Q: What is the target, and what is being designed against it?

A: The target is an N-acetyltransferase domain-containing protein from Micromonosporaceae, possibly one domain of a longer chain; such enzymes typically transfer an acetyl group from acetyl-CoA. The binder is a 71-residue helical minibinder. Structures and outcomes alike are computed, not measured, so whether any design really binds is unknown.

Q: These are the two starting sequences, each numbered from its first residue.
Target: MGRADNAHRQRWRRPSSARQGDIVTAVVSHVRWPCPDEPGVPARYFWAMAVDTAHQHRGHGRRLLTAVAALARASGELVMWADARESAVGFYVACGARVSGEPYVDDGSGLIVRHVVFTIS
Starting binder: LQKLKDILKKLIEDPEIKLEEIEDVFDEAEEELERLIKKGNEKEAAKVLKEYKKITTELAKRLFEVQKKNQ

Here is the predicted structure of the unmutated complex.
């Protein structure tokens, strides 16, 4: 079957970035790791979520989170979660997350964070 | 663990890091952690995760810095 060159489809296995052309617009790190607030629930932990400042508010972060959620579903994970700084909570809630647990100080950053949890359905 | 330390050293010494190298680090980290978790070695898995979080956070920052300079 002859297909046009632009019919290439990216096989998504481990979503770590979003792109627009050759520009990386968003990145996220993630791994299968339990959420402390949901013991025993298969979960995907994500961190270092960043959207390039020149491309903010254009859906790149949301798109990347949707791809991570799809991977989590395919992997049998029931939630995905992160430690969210206060400034990012609104974004995650707008993407469908719930806030879970009490604020705490993140060891790595020293910032006050809370868990945000997405239910994978 | 030694691969993580080697990659961090490369990040510090090489100002031109590529997205492919960062994605490879993410893939290796997940495989290592899954392996450790399957063995029930949760204490070691937690140590590896802590290092991977540190390294991947720095690599994400470097990616955007390098991309801006290379335009």
């Amino acid at each position: 079957m002859g297909r046009a060159d632009n019919a290439h489809r990216q096989r998504w296995r481990r979503p770590s970035s979003a792109r627009q052309g050759d520009i990386v617009t968003a990145v996220v790190s993630h791994v299968r790791w339990p959420c402390p607030d949901e013991p025993g629930v298969p979960a995907r932990y994500f961190w270092a979520m960043a959207v390039d400042t020149a491309h903010q508010h254009r859906g790149h972060g949301r798109r990347l989170l949707t791809a991570v959620a799809a991977l989590a579903r395919a992997s049998g994970e029931l939630v995905m979660w992160a430690d969210a700084r206060e400034s990012a909570v609104g974004f995650y809630v707008a993407c469908g997350a719930r806030v879970s647990g009490e604020p705490y100080v993140d060891d790595g950053s020293g910032l006050i964070v809370r868990h945000v949890v997405f239910t994978i359905s | 663990l030694q691969k993580l330390k080697d990659i961090l050293k490369k990040l510090i010494e090489d100002p031109e890091i590529k997205l492919e190298e960062i994605e490879d680090v993410f893939d290796e980290a997940e495989e290592e952690l899954e392996r450790l978790i399957k063995k029930g070695n949760e204490k070691e898995a937690a140590k590896v995760l802590k290092e991977y979080k540190k390294i991947t956070t720095e690599l994400a920052k470097r990616l955007f810095e390098v991309q801006k300079k290379n335009q």
Where on the target does the binder sit?

A: Mostly along target strands. One stretch runs from Ser17 through Val24 and Val27 to Arg32, with Trp33 in the loop just after it; Tyr45 and Trp47 lie on a neighbouring strand. Loop residues Arg14, Ser16, Ala50 and Asp52 border the site. The surface is therefore part greasy, part aromatic, with positive charge at Arg14 and Arg32. The binder's helices 2 and 3 face it. Each step below is compared with the working design, meaning the best so far.

Q: Start with helix 3. Phe64 lies across the target's Val24 to Val27, Ala50, Val51 and Asp52, while Gln67 rests on Ile23 and Val24 and its side chain hydrogen-bonds to Val24's backbone. Characterise the effect of Phe64Leu with Gln67Asn on binding to the target.

A: Binding is predicted to be essentially unaltered, so the working design stays as it is. Leu64 keeps only Val27 and Ala50, and Asn67 still rests on Ile23 and Val24 but loses the hydrogen bond. Both new side chains are smaller, which probably explains the reduced contact; why the prediction holds level is not clear from the contacts.

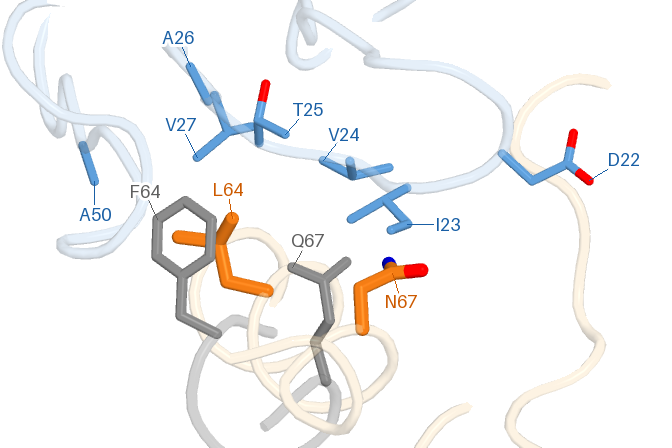
Phe64Leu and Gln67Asn in close-up, with old side chains gray, new ones orange, and target residues including Val24, Val27 and Ala50 blue. The close-ups each come from a single predicted structure, whose polar contacts are dashed; the text counts only contacts that most of the models share.

Q: Next, two helix 2 positions with no steady target contact, Leu19 and Glu34. Any binding penalty from Leu19Ile plus Glu34Lys?

A: None predicted, and no bonus either; the working design is kept. Ile19 now reaches Val24, a greasy match, while Lys34 still touches nothing steadily. Reversing a charge probably matters little where the side chain has no partner.

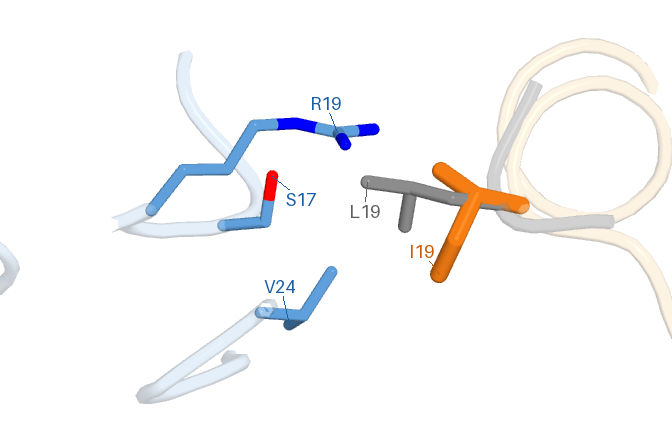
Close-up of Leu19Ile, with the target's Ser17, Arg19 and Val24.

Q: Leu49, on helix 3, sits among the target's Trp33, Tyr45 and Trp47. Would swapping the working design for the variant with Leu49Lys and Gln67Ala improve our hit against the target?

A: No, a setback is predicted, and the variant is dropped. The binder is no longer placed reliably, so its new contacts can't be read. A charged lysine is likely a poor substitute for a greasy side chain among aromatic rings, but Gln67Ala also removes a hydrogen-bonding group, and this step can't divide the blame.

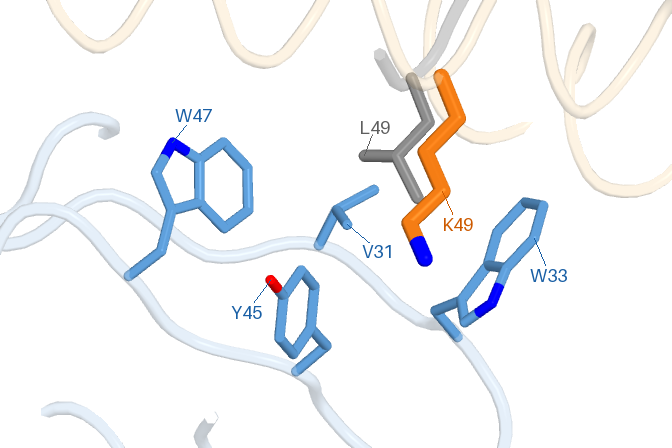
Close-up of Leu49Lys, with the target's Val31, Trp33, Tyr45 and Trp47.

Q: Back to Glu34 on helix 2, still without a steady contact. Characterise the effect of Glu34Asp on binding to the target.

A: Binding is predicted to be unaltered, and the working design stands. Asp34 makes only marginal contact with Arg32. The whole pose shifts: Glu30 gains a hydrogen bond to Arg32's backbone and Tyr52 meets Val31, while Leu33 leaves Val31. The acid's charge is kept, and the gains and losses elsewhere may roughly cancel.

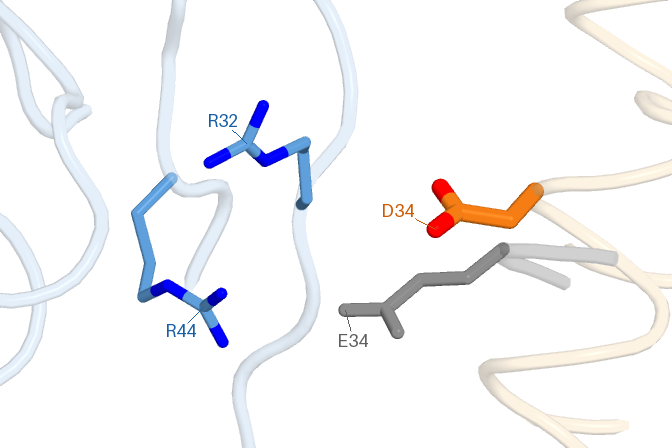
Close-up of Glu34Asp, with the target's Arg32 and Arg44.

Q: Two more on helix 2: Phe26 only grazes Ser29, and Glu30 forms a salt bridge with Arg14 while resting on Val31. Any binding penalty from Phe26Thr with Glu30Tyr?

A: None; the prediction is a bonus, and both replacements enter the working design. Thr26 now touches Pro15. Tyr30 gives up the salt bridge but lies against Arg14 and Val31, and Phe64 loses Val27. Tyrosine's broad ring may make up for the missing charge, but the pair arrives together, so neither replacement earns the credit alone.

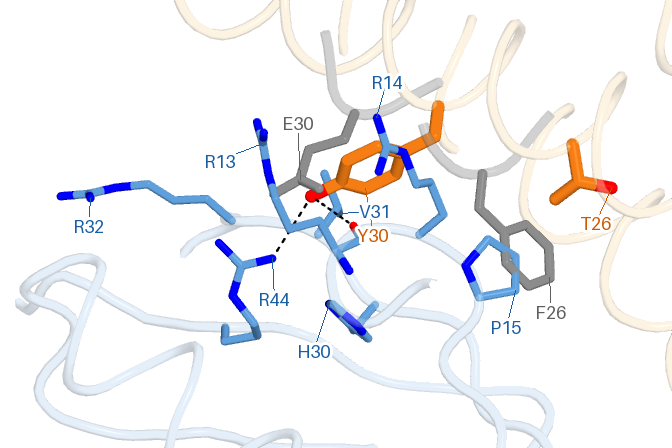
Close-up of Glu30Tyr and Phe26Thr, with target residues including Arg14, Pro15 and Val31.

Q: Leu33 on helix 2 covers Val31. Lys53 on helix 3 hydrogen-bonds to Tyr45, lies along Tyr45 and Trp47, and forms a salt bridge with Asp83. Would swapping the working design for the Leu33Ala, Lys53Tyr variant improve our hit against the target?

A: No, a large setback is predicted, and the working design is unchanged. The model finds no dependable placement for this variant, so there are no new contacts to interpret. Alanine offers less greasy surface and tyrosine lacks lysine's positive charge for Asp83; either loss, or both, could contribute.

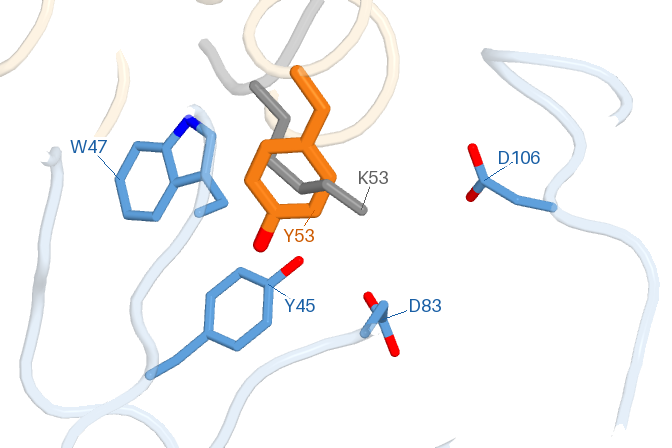
Close-up of Lys53Tyr, with the target's Tyr45, Trp47, Asp83 and Asp106.

Q: Return to Leu49, among Trp33, Tyr45 and Trp47, and add Leu63, which touches Val24 and Val27. Characterise the effect of Leu49Tyr with Leu63Val on binding to the target.

A: Binding is predicted to suffer, so neither is kept. Tyr49 meets Val31, Trp33 and Tyr45 but not Trp47, and Val63 keeps only Val27. Leu19 gains Val24, and Lys53's backbone bonds to Trp47, but Thr26 loses Pro15, and Ala45 and Ala46 both lose Trp33. The bulkier Tyr49 may crowd its neighbours, though Leu63Val could share the cost.

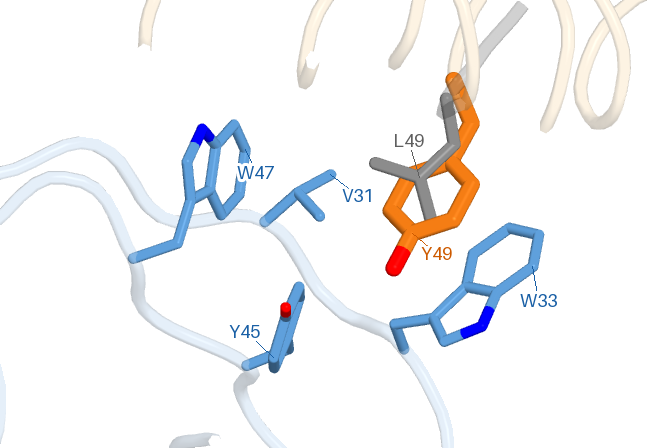
Close-up of Leu49Tyr, with the target's Val31, Trp33, Tyr45 and Trp47.

Q: Ile37 on helix 2 and Ala46 on helix 3 both rest on Trp33. Any binding penalty from Ile37Leu plus Ala46Val?

A: None predicted, and no bonus either; the working design carries on unchanged. Leu37 has only slight contact with Val31 and Trp33, Val46 stays against Trp33, and Tyr30 loses Val31. All the side chains involved are greasy, which probably suits the ring of Trp33 either way.

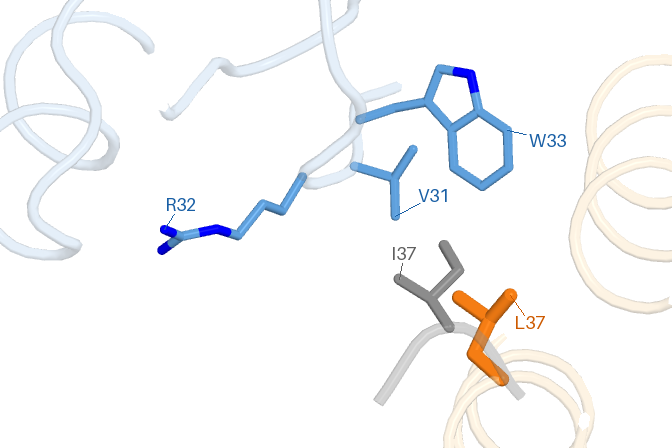
Close-up of Ile37Leu, with the target's Val31, Arg32 and Trp33.

Q: Now Leu49 by itself, still bordered by Trp33, Tyr45 and Trp47. Would swapping the working design for the Leu49Phe variant improve our hit against the target?

A: No, a setback is predicted, and leucine stays. Phe49 keeps all three aromatic neighbours and adds Val31, and Phe64 gains Ala26. However, Leu33 loses Val31 and Ala46 loses Trp33. The larger ring probably takes space that its neighbours were using, so more contact at one position doesn't mean a better interface.

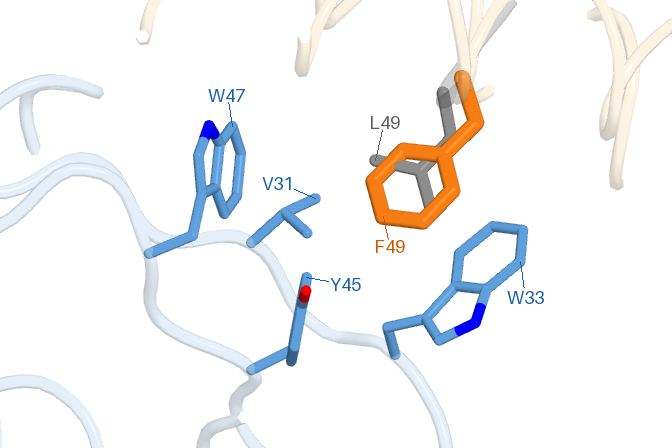
Close-up of Leu49Phe, with the target's Val31, Trp33, Tyr45 and Trp47.

Q: And a smaller side chain in the same place? Characterise the effect of Leu49Val on binding to the target.

A: Binding is predicted to suffer, so leucine stays again. Val49 still touches Trp33 and Tyr45 but no longer Trp47. Valine is greasy but shorter, and probably fills the aromatic pocket less well.

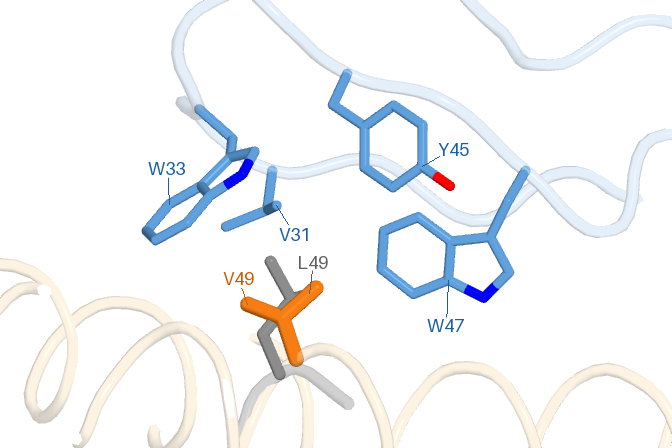
Close-up of Leu49Val, with the target's Val31, Trp33, Tyr45 and Trp47.

Q: In the working design, Tyr30 lies on Arg14 and Val31, and Tyr52, on helix 3, rests on Trp47. Any binding penalty from Tyr30Glu with Tyr52Ala?

A: None; a bonus is predicted, and both are carried forward. Glu30 forms salt bridges with Arg14 and Arg44, hydrogen-bonds to Arg32's backbone and still covers Val31, despite having the like-charged Glu77 nearby. Ala52 only skims Trp47. The pose shifts: Leu19 reaches Ser17 and Glu23 engages Ser16, while Thr26 loses Pro15, Ala46 loses most of its contact with Trp33, and Phe64 loses Val51. An acid among arginines is a natural charge match, but Tyr52Ala may contribute too.

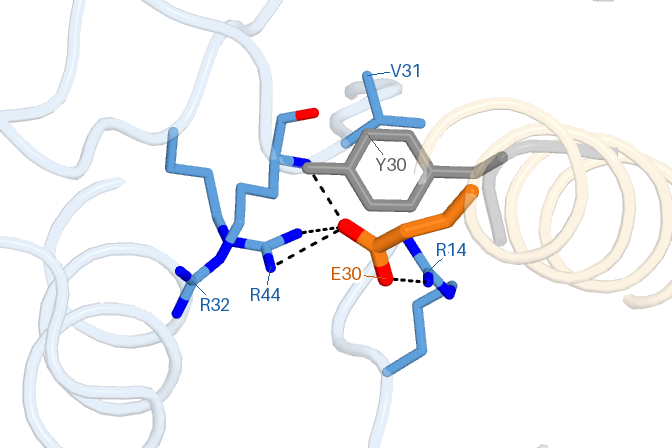
Close-up of Tyr30Glu, the old binder laid onto the new pose, with the target's Arg14, Val31, Arg32 and Arg44.

Q: Ala46 now has only slight contact with Trp33. Would swapping the working design for the Ala46Lys variant improve our hit against the target?

A: No, it's predicted to be a lateral change, and alanine remains. Lys46 lies more fully against Trp33. Its longer chain probably supplies that contact, yet the prediction gains nothing from it.

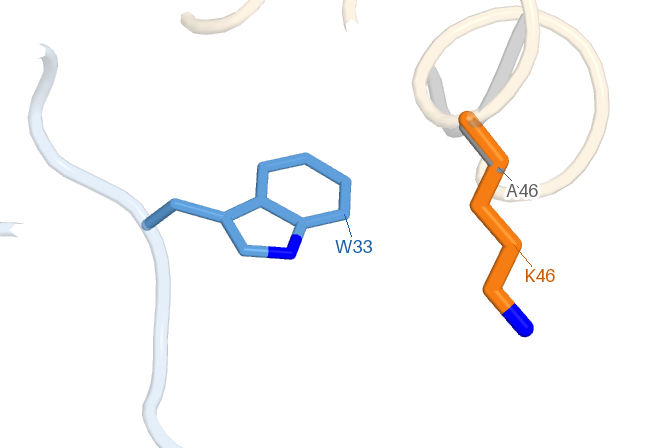
Close-up of Ala46Lys, with the target's Trp33.

Q: Leu49 still touches Trp33, Tyr45 and Trp47, and Phe64 covers Thr25, Ala26, Val27, Ala50 and Asp52. Characterise the effect of Leu49Pro with Phe64Asn on binding to the target.

A: Binding is predicted to suffer badly, and the working design is kept. The variant has no trustworthy pose, so no new contacts can be described. Proline tends to disrupt a helix, and polar asparagine suits a greasy patch less well than phenylalanine. Either could be responsible.

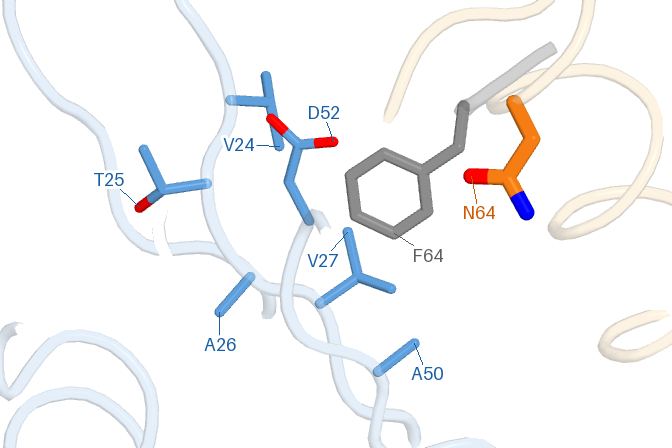
Close-up of Phe64Asn, the variant laid onto the earlier design's pose, with target residues including Val24, Val27 and Ala50.

Q: Thr56, on helix 3, touches Ser29 and hydrogen-bonds to Trp47. Any binding penalty from Thr56Ser?

A: Yes, a penalty is predicted, so threonine stays. Ser56 keeps the hydrogen bond and rests on Trp47, but loses Ser29. Serine lacks threonine's methyl group, which probably accounts for the lost contact.

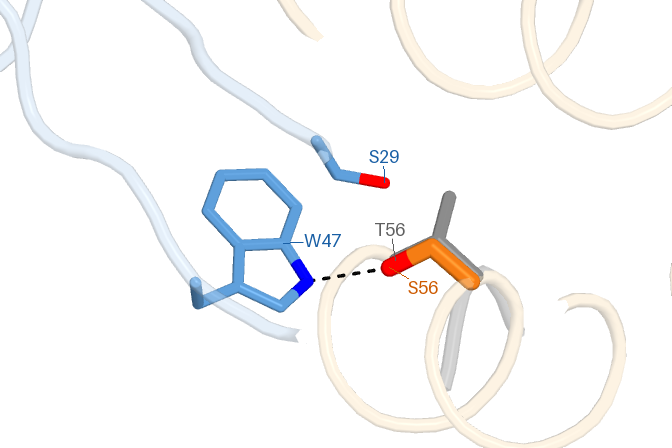
Close-up of Thr56Ser, with the target's Ser29 and Trp47.

Q: Lys53 hydrogen-bonds to Tyr45 and lies along Tyr45 and Trp47. Would swapping the working design for the Lys53Glu variant improve our hit against the target?

A: No, a setback is predicted, and lysine stays. Glu53 retains all of those contacts, but Thr26 loses Ser29 and Trp47, and Thr56 loses Ser29. Placing a negative charge in the neighbourhood of Asp83 is a likely reason.

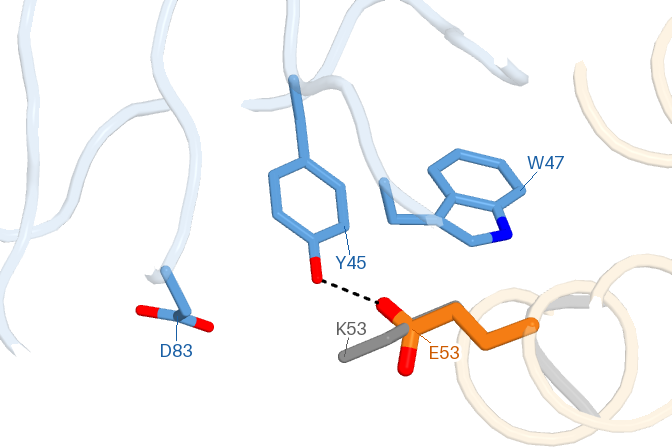
Close-up of Lys53Glu, with the target's Tyr45, Trp47 and Asp83.

Q: Leu4 is on helix 1, with no steady target contact. Characterise the effect of Leu4Gln on binding to the target.

A: Binding is predicted to improve greatly, and Gln4 joins the working design. It touches no target residue either. Elsewhere, Glu16 gains a salt bridge with Arg19, Leu19 reaches Ser16 and Leu63 reaches Val24, while Thr26 no longer rests against Arg14 and Thr56 loses Ser29. These contacts don't show how a distant replacement has so large an effect.

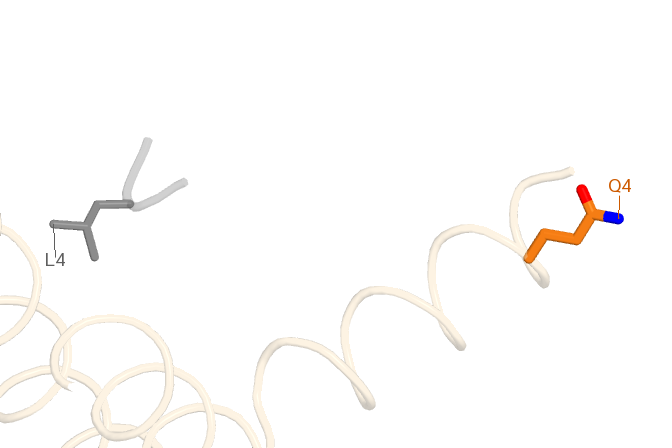
Close-up of Leu4Gln, the old binder laid onto the new pose, with no target residue close enough to be drawn.

Q: Thr26 now hydrogen-bonds to Arg14 and touches Ser29 and Trp47. Any binding penalty from Thr26Glu?

A: Yes, a large penalty is predicted, and threonine stays. Yet Glu26 forms a salt bridge with Arg14 and hydrogen bonds with Ser16 and Ser29. Against that, it loses Trp47, Leu19 loses Ser16, and Glu23 loses its hydrogen bond there. The contacts alone don't explain so large a drop.

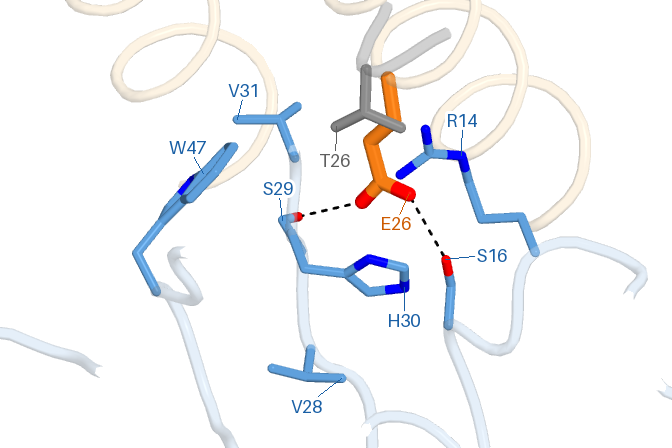
Close-up of Thr26Glu, with target residues including Arg14, Ser16, Ser29 and Trp47.

Q: Take Thr26, with those same contacts, together with Thr57, which only brushes Trp47 and Ala48. Would swapping the working design for the Thr26Glu, Thr57Glu variant improve our hit against the target?

A: No, a large setback is predicted, and both threonines stay. Glu26 makes the same new bonds as before, Glu57 settles on Trp47, and Ala46 gains Trp33. Leu19 and Glu23 both lose Ser16. Thr26Glu alone is already predicted to be far worse, so the added contact doesn't rescue it; Thr57Glu's own effect remains unknown.

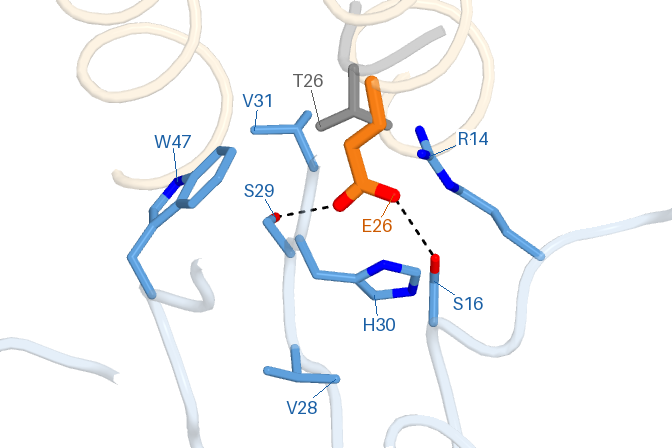
Close-up of Thr26Glu in the double variant, with target residues including Arg14, Ser16, Ser29 and Trp47.

Q: Which design is the overall best, then?

A: The one carrying Leu4Gln, Phe26Thr and Tyr52Ala, with Glu30 back as it began. It is predicted to be far better than the start.
Final binder: LQKQKDILKKLIEDPEIKLEEIEDVTDEAEEELERLIKKGNEKEAAKVLKEAKKITTELAKRLFEVQKKNQ

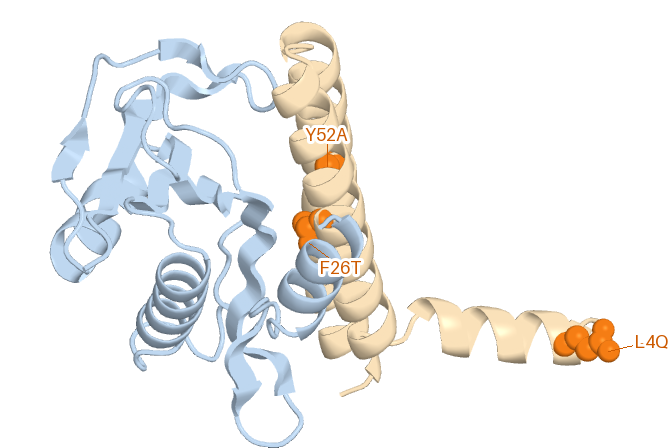
The whole final complex, target pale blue and binder pale orange, with side chains that differ from the start as orange spheres.

Q: What does this target want from a binder?

A: The predictions favor a leucine at binder position 49, amid the target's Trp33, Tyr45 and Trp47. Phenylalanine and valine each do worse alone, and lysine, tyrosine and proline do worse in company. Beside it, position 53 wants a positive lysine near Asp83 rather than glutamate, and position 56 prefers threonine to serine.

Near Arg14, acids at positions 27 and 30 make salt bridges in the final design. Position 30 is less clear-cut, since both tyrosine and glutamate appear in improved designs, each with a partner replacement. Position 26 favors threonine over glutamate, so adding another acid beside an arginine is no safe rule.

Along Val24 to Val27, greasy side chains at 63 and 64 and a polar one at 67 carry the contact. Phe64Leu with Gln67Asn is tolerated, whereas asparagine at 64 appears only in a failing pair. Around Trp33, positions 37 and 46 accept modest changes.

What to avoid is charge, excess bulk or lost bulk at 49, and a negative charge at 53 or 26. Finally, glutamine at position 4 is strongly favored without touching the target, so residues away from the interface deserve testing too.